# Mutations in a nanobody against a DksA/TraR zinc finger protein

The target was a zinc finger DksA/TraR C4-type domain-containing protein from Candidatus Nealsonbacteria.

Target sequence: MDNQGTPLLTEIIPKYEGIYPPETIEVVYSYLRNRIVNLTPIVEANKRVPLITAIERESCERGKGEEEIEKRSKNNTATKKVLADCEVAWQKLVDGTAHLCTECGGEIDKDRKQAVPAAGRCKECQEKIGLLVF

Starting nanobody, numbered sequentially: EVQLVESGGGLVQPGGSLRLSCAASGRTFGILSMGWFRQAPGQEREFVALINFFIDTTDYSDSAKGRFTISRDNAKNTVYLQMNSLKPEDTGVYFCAASYFVTRPFEYWGQGTQVTVSS

Predicted starting complex, target first:
């Protein structure tokens, strides 16, 4: 068995018996895995140094224009946010709790989970919030 | 929820080699990366190496490149640091770290294992 530290699809599917069909788990698994694989190289450098050292290094690079620094910081923040959301969704998938809405504890139906694999809220709870930001 | 136990430290002569081990237990299911840091007396803890389990990549500090190799045992939730061509500057306490998230600092740390490079 290949133990790369990443749970296998075959280990995850049984956690959702009676909740999601295997096809739904395959879709969510593949989406999250691909997003994490593609986005991780962009942000991984932040783990090499303690936060204080990373801040000091950025300060030393202020010789670049403020516009370039601001643009780079903005892009990293957006990418980190997307990756963080996928990582949270991945941990819930692995734990067997991907179907549980973070707001009400109710079930996120399979059609919503297939359409939005990283979804943490059921349709009803998301619509309440979505009226403000859709 | 995850516990990390380092081993393999010791006293070695300059030019020698050591292999550190870090065994993870508890909730190891879902760990995305592990790494090694070190701390010399009076110094801040510094990065040595990491391995990302999700994308199968490794990364090294400048001082570790070419001399140290991070690897893992696929069956045992264990990560290794093979240290070759050791120098007195490599002396310090070596800490294992683990994370469920690439986007966050390492959350879990072992107690450390002492490496002393001295004639």
């Amino acid at each position: 068995m290949d133990n790369q530290g990443t749970p296998l699809l075959t280990e995850i599917i049984p956690k959702y018996e009676g909740i999601y069909p295997p096809e739904t788990i395959e879709v969510v698994y593949s989406y999250l895995r691909n997003r994490i694989v593609n986005l991780t190289p962009i942000v991984e450098a932040n783990k090499r140094v303690p936060l204080i050292t990373a801040i000091e290094r950025e300060s030393c690079e202020r010789g670049k224009g403020e516009e370039e620094i601001e643009k780079r910081s903005k892009n990293n923040t957006a990418t980190k946010k997307v990756l963080a959301d996928c990582e949270v969704a991945w941990q819930k998938l692995v734990d067997g709790t991907a179907h549980l809405c973070t707001e009400c504890g109710g079930e996120i139906d399979k059609d919503r989970k297939q359409a939005v694999p990283a979804a943490g809220r059921c349709k009803e709870c998301q619509e309440k919030i979505g009226l403000l930001v859709f | 929820e995850v516990q990390l136990v380092e081993s393999g430290g010791g006293l070695v002569q300059p030019g020698g080699s050591l292999r550190l081990s870090c065994a993870a237990s508890g909730r190891t299911f879902g760990i995305l990366s592990m790494g090694w840091f070190r701390q010399a007396p009076g110094q801040e803890r510094e990065f040595v190496a990491l391995i990302n389990f999700f994308i199968d990549t490794t990364d090294y500090s400048d001082s570790a490149k070419g001399r140290f190799t991070i690897s893992r045992d696929n069956a045992k939730n264990t990560v290794y640091l093979q240290m070759n061509s050791l120098k007195p500057e490599d002396t310090g306490v070596y800490f294992c770290a683990a994370s469920y998230f690439v986007t966050r600092p390492f959350e879990y740390w072992g107690q450390g294992t002492q490496v002393t490079v001295s004639s």

All structures and effects on binding were computational predictions, not measurements.

## G30S and D59W

Mutant: G30S/D59W; predicted classification: affinity-reducing. The starting design remained the reference. Its CDR1 residue G30 made a backbone hydrogen bond to target Q91, and D59 in CDR2 formed a salt bridge with target R48. The mutant could not be placed reliably. Tryptophan cannot form that salt bridge, a plausible but untested cause.

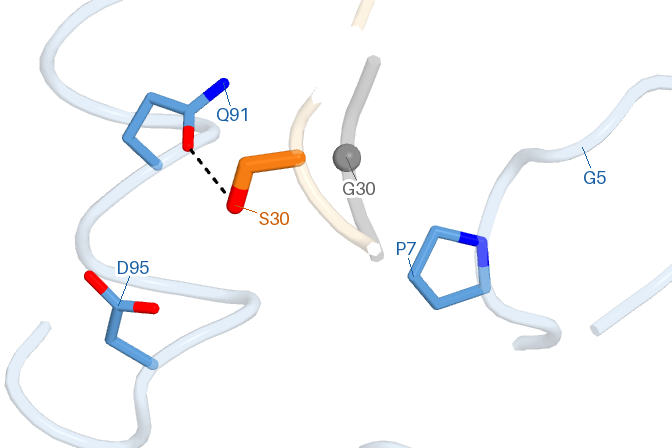
G30S near target G5, P7, Q91 and D95, with the old side chain gray, the new one orange and target residues blue. Dashes in these pictures mark polar contacts in a single prediction; a bond that most other predictions lack is treated as absent in the text.

## G30S and L32V

The G30S/L32V variant was predicted to gain affinity and became the reference. In CDR1, S30 kept the backbone bond to target Q91 and added side-chain hydrogen bonding. V32 only grazed target E87, against which leucine had packed, while framework F37 gained packing with target R48 and P50. Neither mutation could be credited alone, but serine's acceptance here pointed to D59W as the earlier liability.

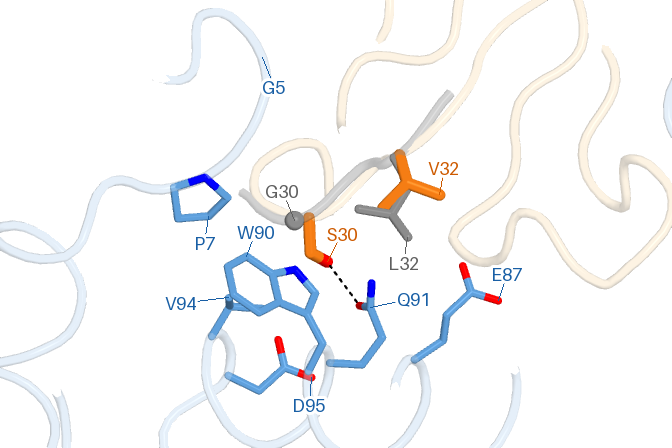
G30S and L32V near target E87, W90, Q91 and V94.

## I31Q and F54I

Judged against the reference, I31Q/F54I conferred greatly diminished predicted binding. I31 in CDR1 had only brushed target G5, whereas F54 in CDR2 lay against target T6, R33, I36, V37 and W90. No dependable complex emerged. Isoleucine was probably too small for this largely hydrophobic patch, although I31Q may have contributed.

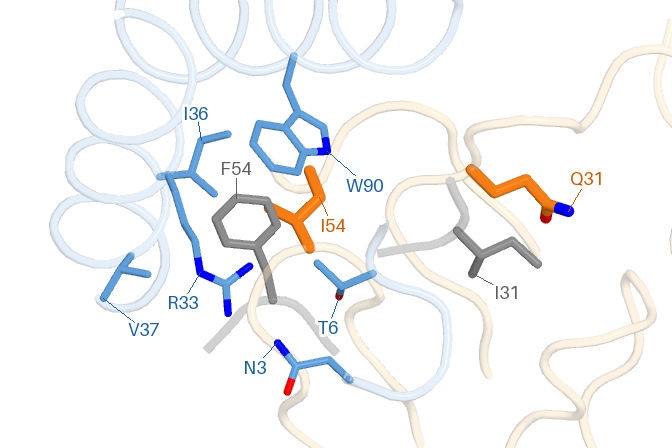
F54I and I31Q near target T6, R33, I36, V37 and W90.

## F54N and V102H

Mutant: F54N/V102H; predicted classification: strongly affinity-reducing. Besides removing the F54 ring, it replaced a CDR3 valine that packed against target T40 and E87 and bonded to E87 through its backbone. The binding mode was unresolved. Both mutations put polar groups in place of nonpolar packing, so either could have been responsible.

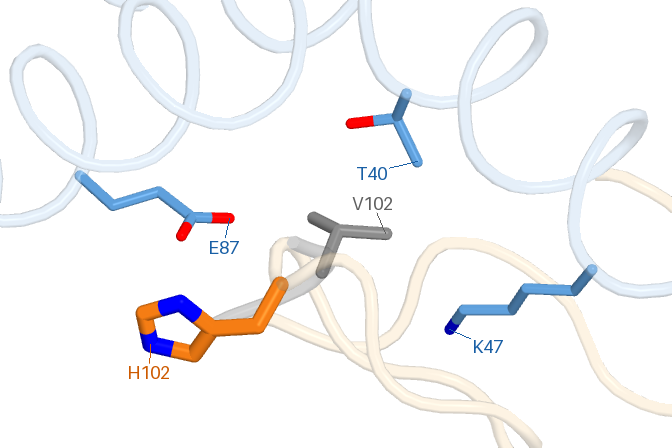
V102H near target T40, K47 and E87.

## S33T and T103Y

The S33T/T103Y variant was predicted to lose much of its affinity. S33 in CDR1 had scarcely reached target K47. T103 in CDR3 nestled against K80, L83 and A84 of a target helix, hydrogen-bonding to E87 through backbone and side chain. The mutant had no credible placement, perhaps because tyrosine overfilled the threonine site.

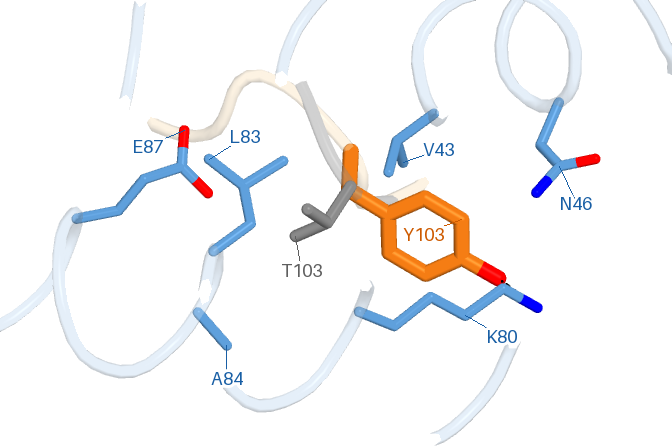
T103Y near target K80, L83, A84 and E87.

## V102Y and P105S

Relative to the reference, V102Y/P105S greatly weakened modelled binding. In CDR3, V102 had contacted target T40 and E87, and P105 had rested on target L51. The mutant's orientation was uncertain. Tyrosine may have crowded the interface, or losing proline may have loosened the loop.

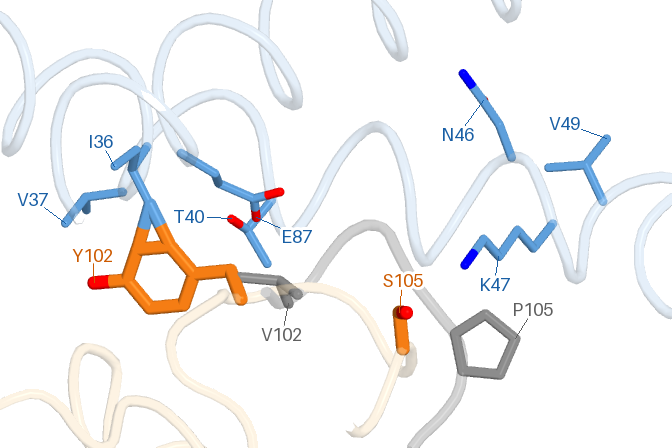
V102Y and P105S near target T40, K47, V49 and E87.

## N52D

Mutant: N52D; predicted classification: strongly affinity-reducing. N52 in CDR2 had only skimmed target T40, yet this similarly sized replacement left no reliable complex. That contact did not explain the loss. A negative charge may have been costly so close to the target surface, which carries E44 nearby.

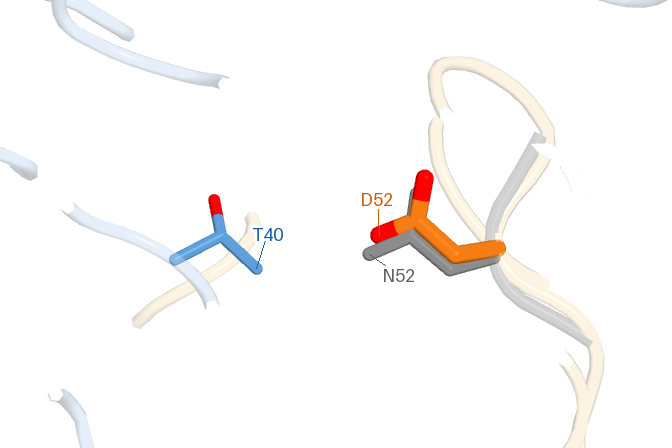
N52D near target T40, with the mutant superimposed on the reference pose.

## N52H and F101W

The N52H/F101W variant was expected to lose considerable affinity. H52 gained packing against target T40 and E44 and hydrogen-bonded to E44. In CDR3, W101 still covered target E87, V88 and Q91 but lacked phenylalanine's backbone bond to target K47. Binder F53, F54 and T103 lost contact with target G5, V37 and A84, respectively, suggesting that the added bulk displaced other anchors.

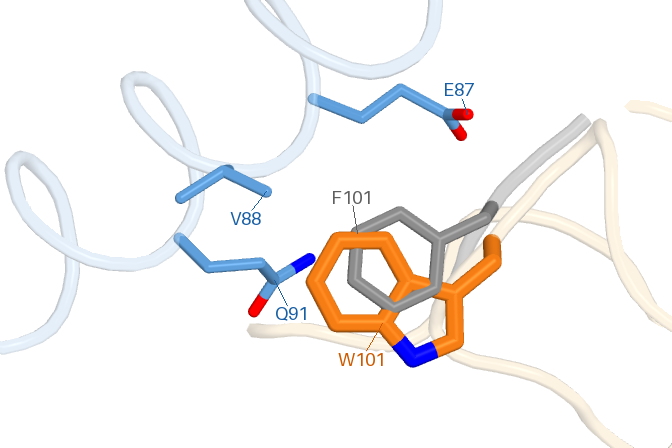
F101W near target E87, V88 and Q91.

## F29S

Judged against the reference, F29S conferred diminished predicted binding. The CDR1 phenylalanine had packed against target P7, E11 and V94, whereas serine made only glancing contact with P7 and V94. The small polar side chain probably left this nonpolar surface uncovered.

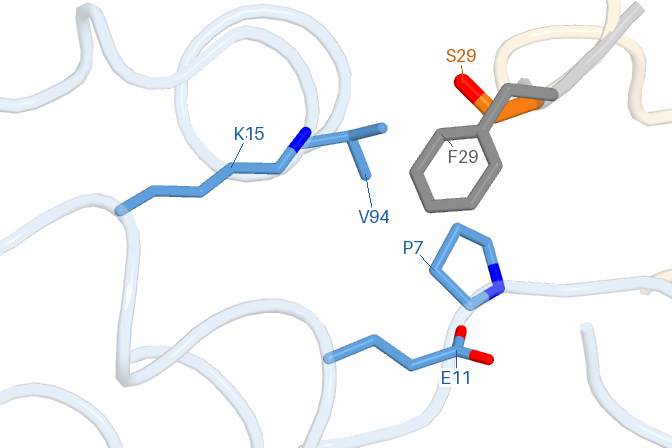
F29S near target P7, E11 and V94.

## T103F

Mutant: T103F; predicted classification: strongly affinity-reducing. No convincing complex formed, showing that an aromatic ring here was damaging by itself. Like tyrosine, phenylalanine was probably too large to sit against target K80, L83 and A84, and it could not reproduce threonine's side-chain bond to target E87.

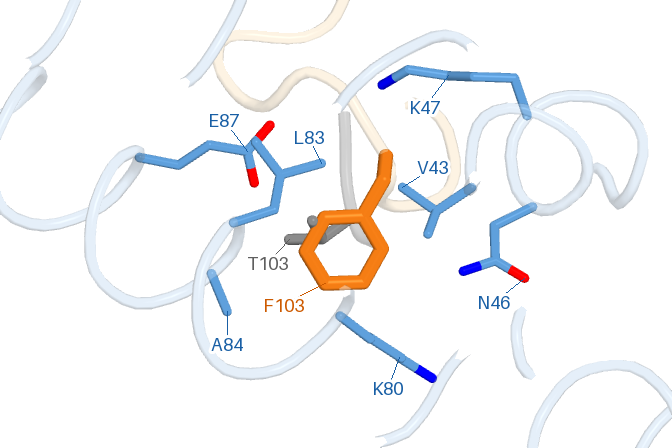
T103F near target K80, L83, A84 and E87.

## F53Y

The F53Y variant was predicted to keep roughly the reference's affinity and was not retained. F53 in CDR2 packed against G5 in the target's N-terminal loop, while tyrosine lightly touched G5 and T6. The hydroxyl found no bonding partner, and close packing here seemed dispensable.

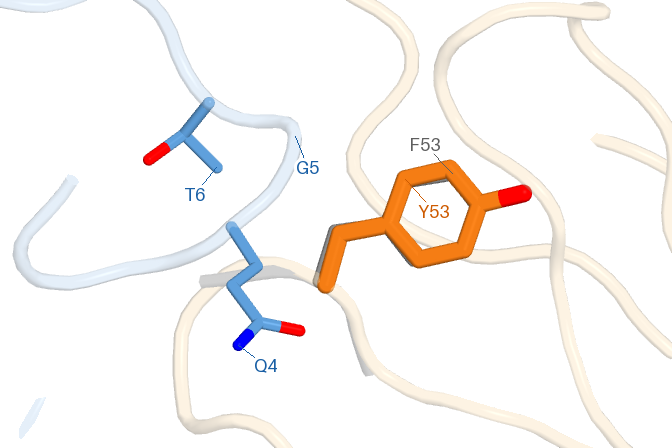
F53Y near target Q4, G5 and T6.

## Y100R and V102I

Compared with the reference, Y100R/V102I conferred improved predicted binding, and both CDR3 mutations were carried forward. R100 preserved tyrosine's packing and backbone bond with target Q91, and I102 preserved valine's contacts with target T40 and E87. Binder D59 gained packing against target R48 while binder F37 lost it, and binder R27 and S30 lost side-chain bonds to target Q91. These shifts did not clearly explain the gain. Isoleucine may have filled its site better, or arginine may have complemented the acidic target helix.

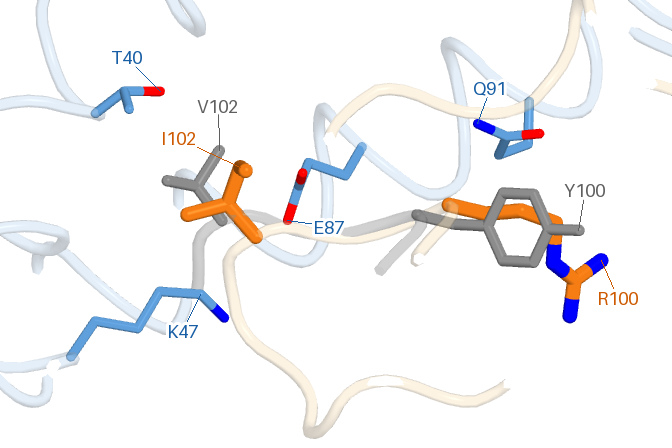
V102I and Y100R near target T40, E87 and Q91.

## T57P and I102L

Mutant: T57P/I102L; predicted classification: approximately affinity-neutral. It was not adopted. In CDR2, proline gave up threonine's marginal contact with target E44. L102 kept the packing with target T40 and the backbone bond to target E87, but no longer packed against E87. Binder F37 gained contact with target R48, V49 and P50, possibly offsetting packing lost by binder I55, D59 and T103.

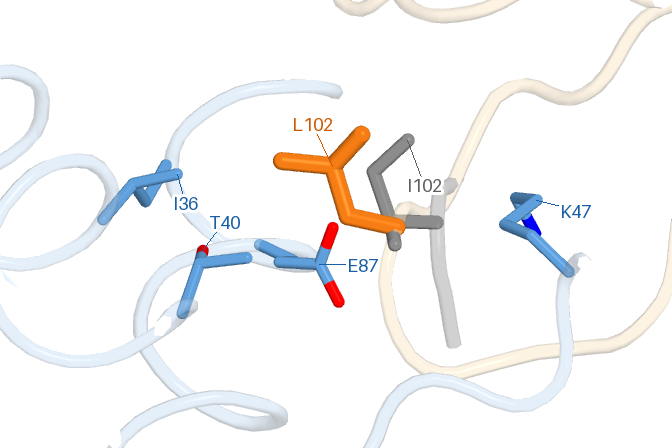
I102L near target I36, T40 and E87.

## D56Q

The D56Q variant was expected to match the reference in affinity and was set aside. D56 in CDR2 had no persistent target contact. The longer glutamine packed against target Q4 and hydrogen-bonded to its backbone, but a bond to a possibly mobile terminal loop may have been worth little.

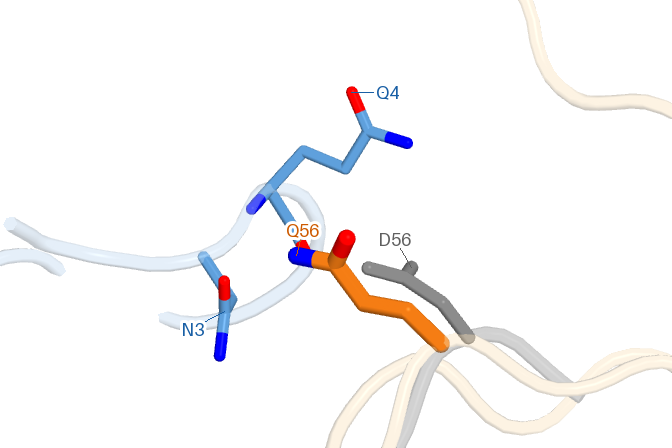
D56Q near target N3 and Q4.

## D59E and R100P

Judged against the reference, D59E/R100P reduced modelled binding. E59 kept the salt bridge to target R48, but lost aspartate's packing there and brought its charge close to target E44. P100 retained the backbone bond to target Q91 without arginine's packing, and binder T103 traded packing with target K80 for E87. Repulsion and lost packing were both plausible causes.

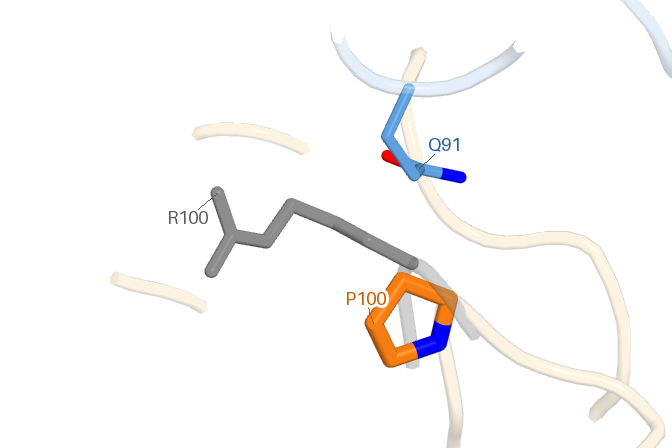
R100P near target Q91.

## S99R

Mutant: S99R; predicted classification: affinity-enhancing. It became the reference. Neither the outgoing serine nor the arginine at this CDR3 position held a steady target contact, and framework Y60 lost its backbone bond to target R48. The contacts therefore left the gain unexplained, although loop shape or long-range electrostatics may have mattered.

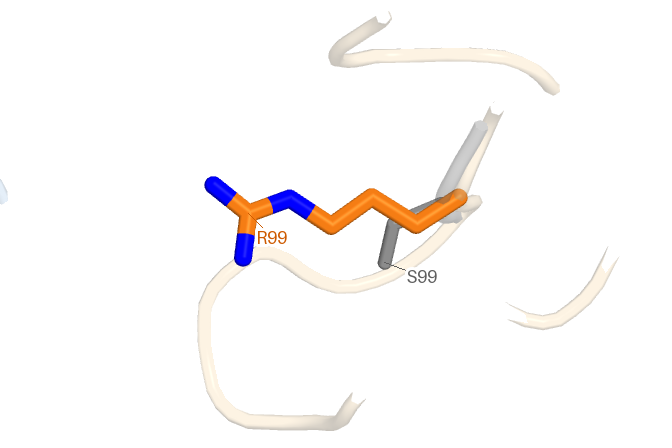
S99R, with no target residue close enough to be drawn.

## I55V

The I55V variant was predicted to keep about the same affinity and was not carried forward. I55 in CDR2 packed against target V37, T40 and P41, while the shorter valine reached only V37 and T40. Contact with P41 apparently contributed little.

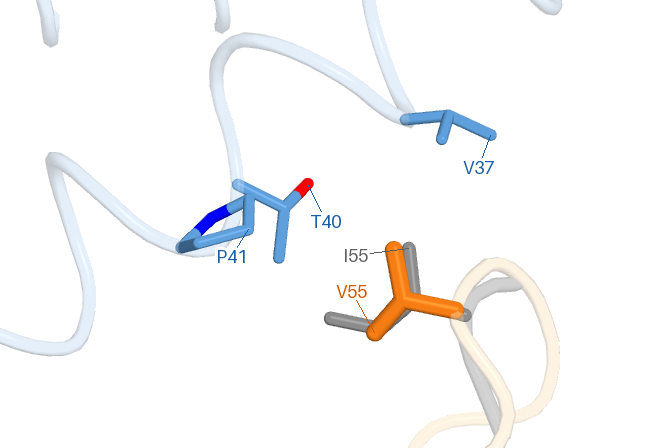
I55V near target V37, T40 and P41.

## Final design

The best design carried G30S, L32V, S99R, Y100R and V102I. It was predicted to bind far better than the starting nanobody, with a confidently modelled interface.

Final sequence: EVQLVESGGGLVQPGGSLRLSCAASGRTFSIVSMGWFRQAPGQEREFVALINFFIDTTDYSDSAKGRFTISRDNAKNTVYLQMNSLKPEDTGVYFCAARRFITRPFEYWGQGTQVTVSS

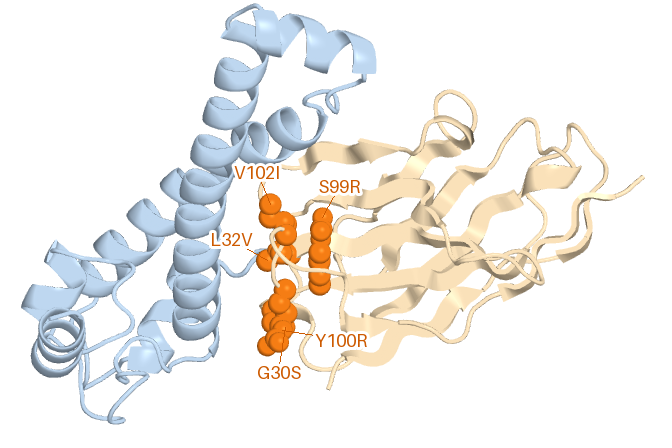
The whole final complex, with the target pale blue, the binder pale orange and side chains differing from the start as orange spheres.

## What the predictions favored

The predictions favored a binder whose CDR3 followed the target helix from K80 to Q91. Binder F101 covered target E87, V88 and Q91, and backbone bonds ran from binder positions 30 and 100 to Q91 and from 102 and 103 to E87. Position 102 suited an aliphatic side chain, and 103 suited small, hydrogen-bonding threonine. Arginine was favored at 99 despite making no steady contact, and was accepted at 100.

Around this core, the favored binder kept phenylalanine at 29 against target V94 and at 54 against target T6, R33, I36 and W90. Isoleucine or valine at 55 covered target V37 and T40. Salt bridges joined binder R27 to target D95 and binder D59 to target R48.

The clearest changes to avoid were an aromatic ring at binder position 103, aspartate at 52 and serine at 29. Replacing F54 or D59, placing a ring at 102, and introducing H52, P100, W101 or S105 also accompanied weaker predicted binding, but only in double mutants. New contacts, such as that of binder Q56 with the target's terminal loop, did not by themselves ensure a predicted gain.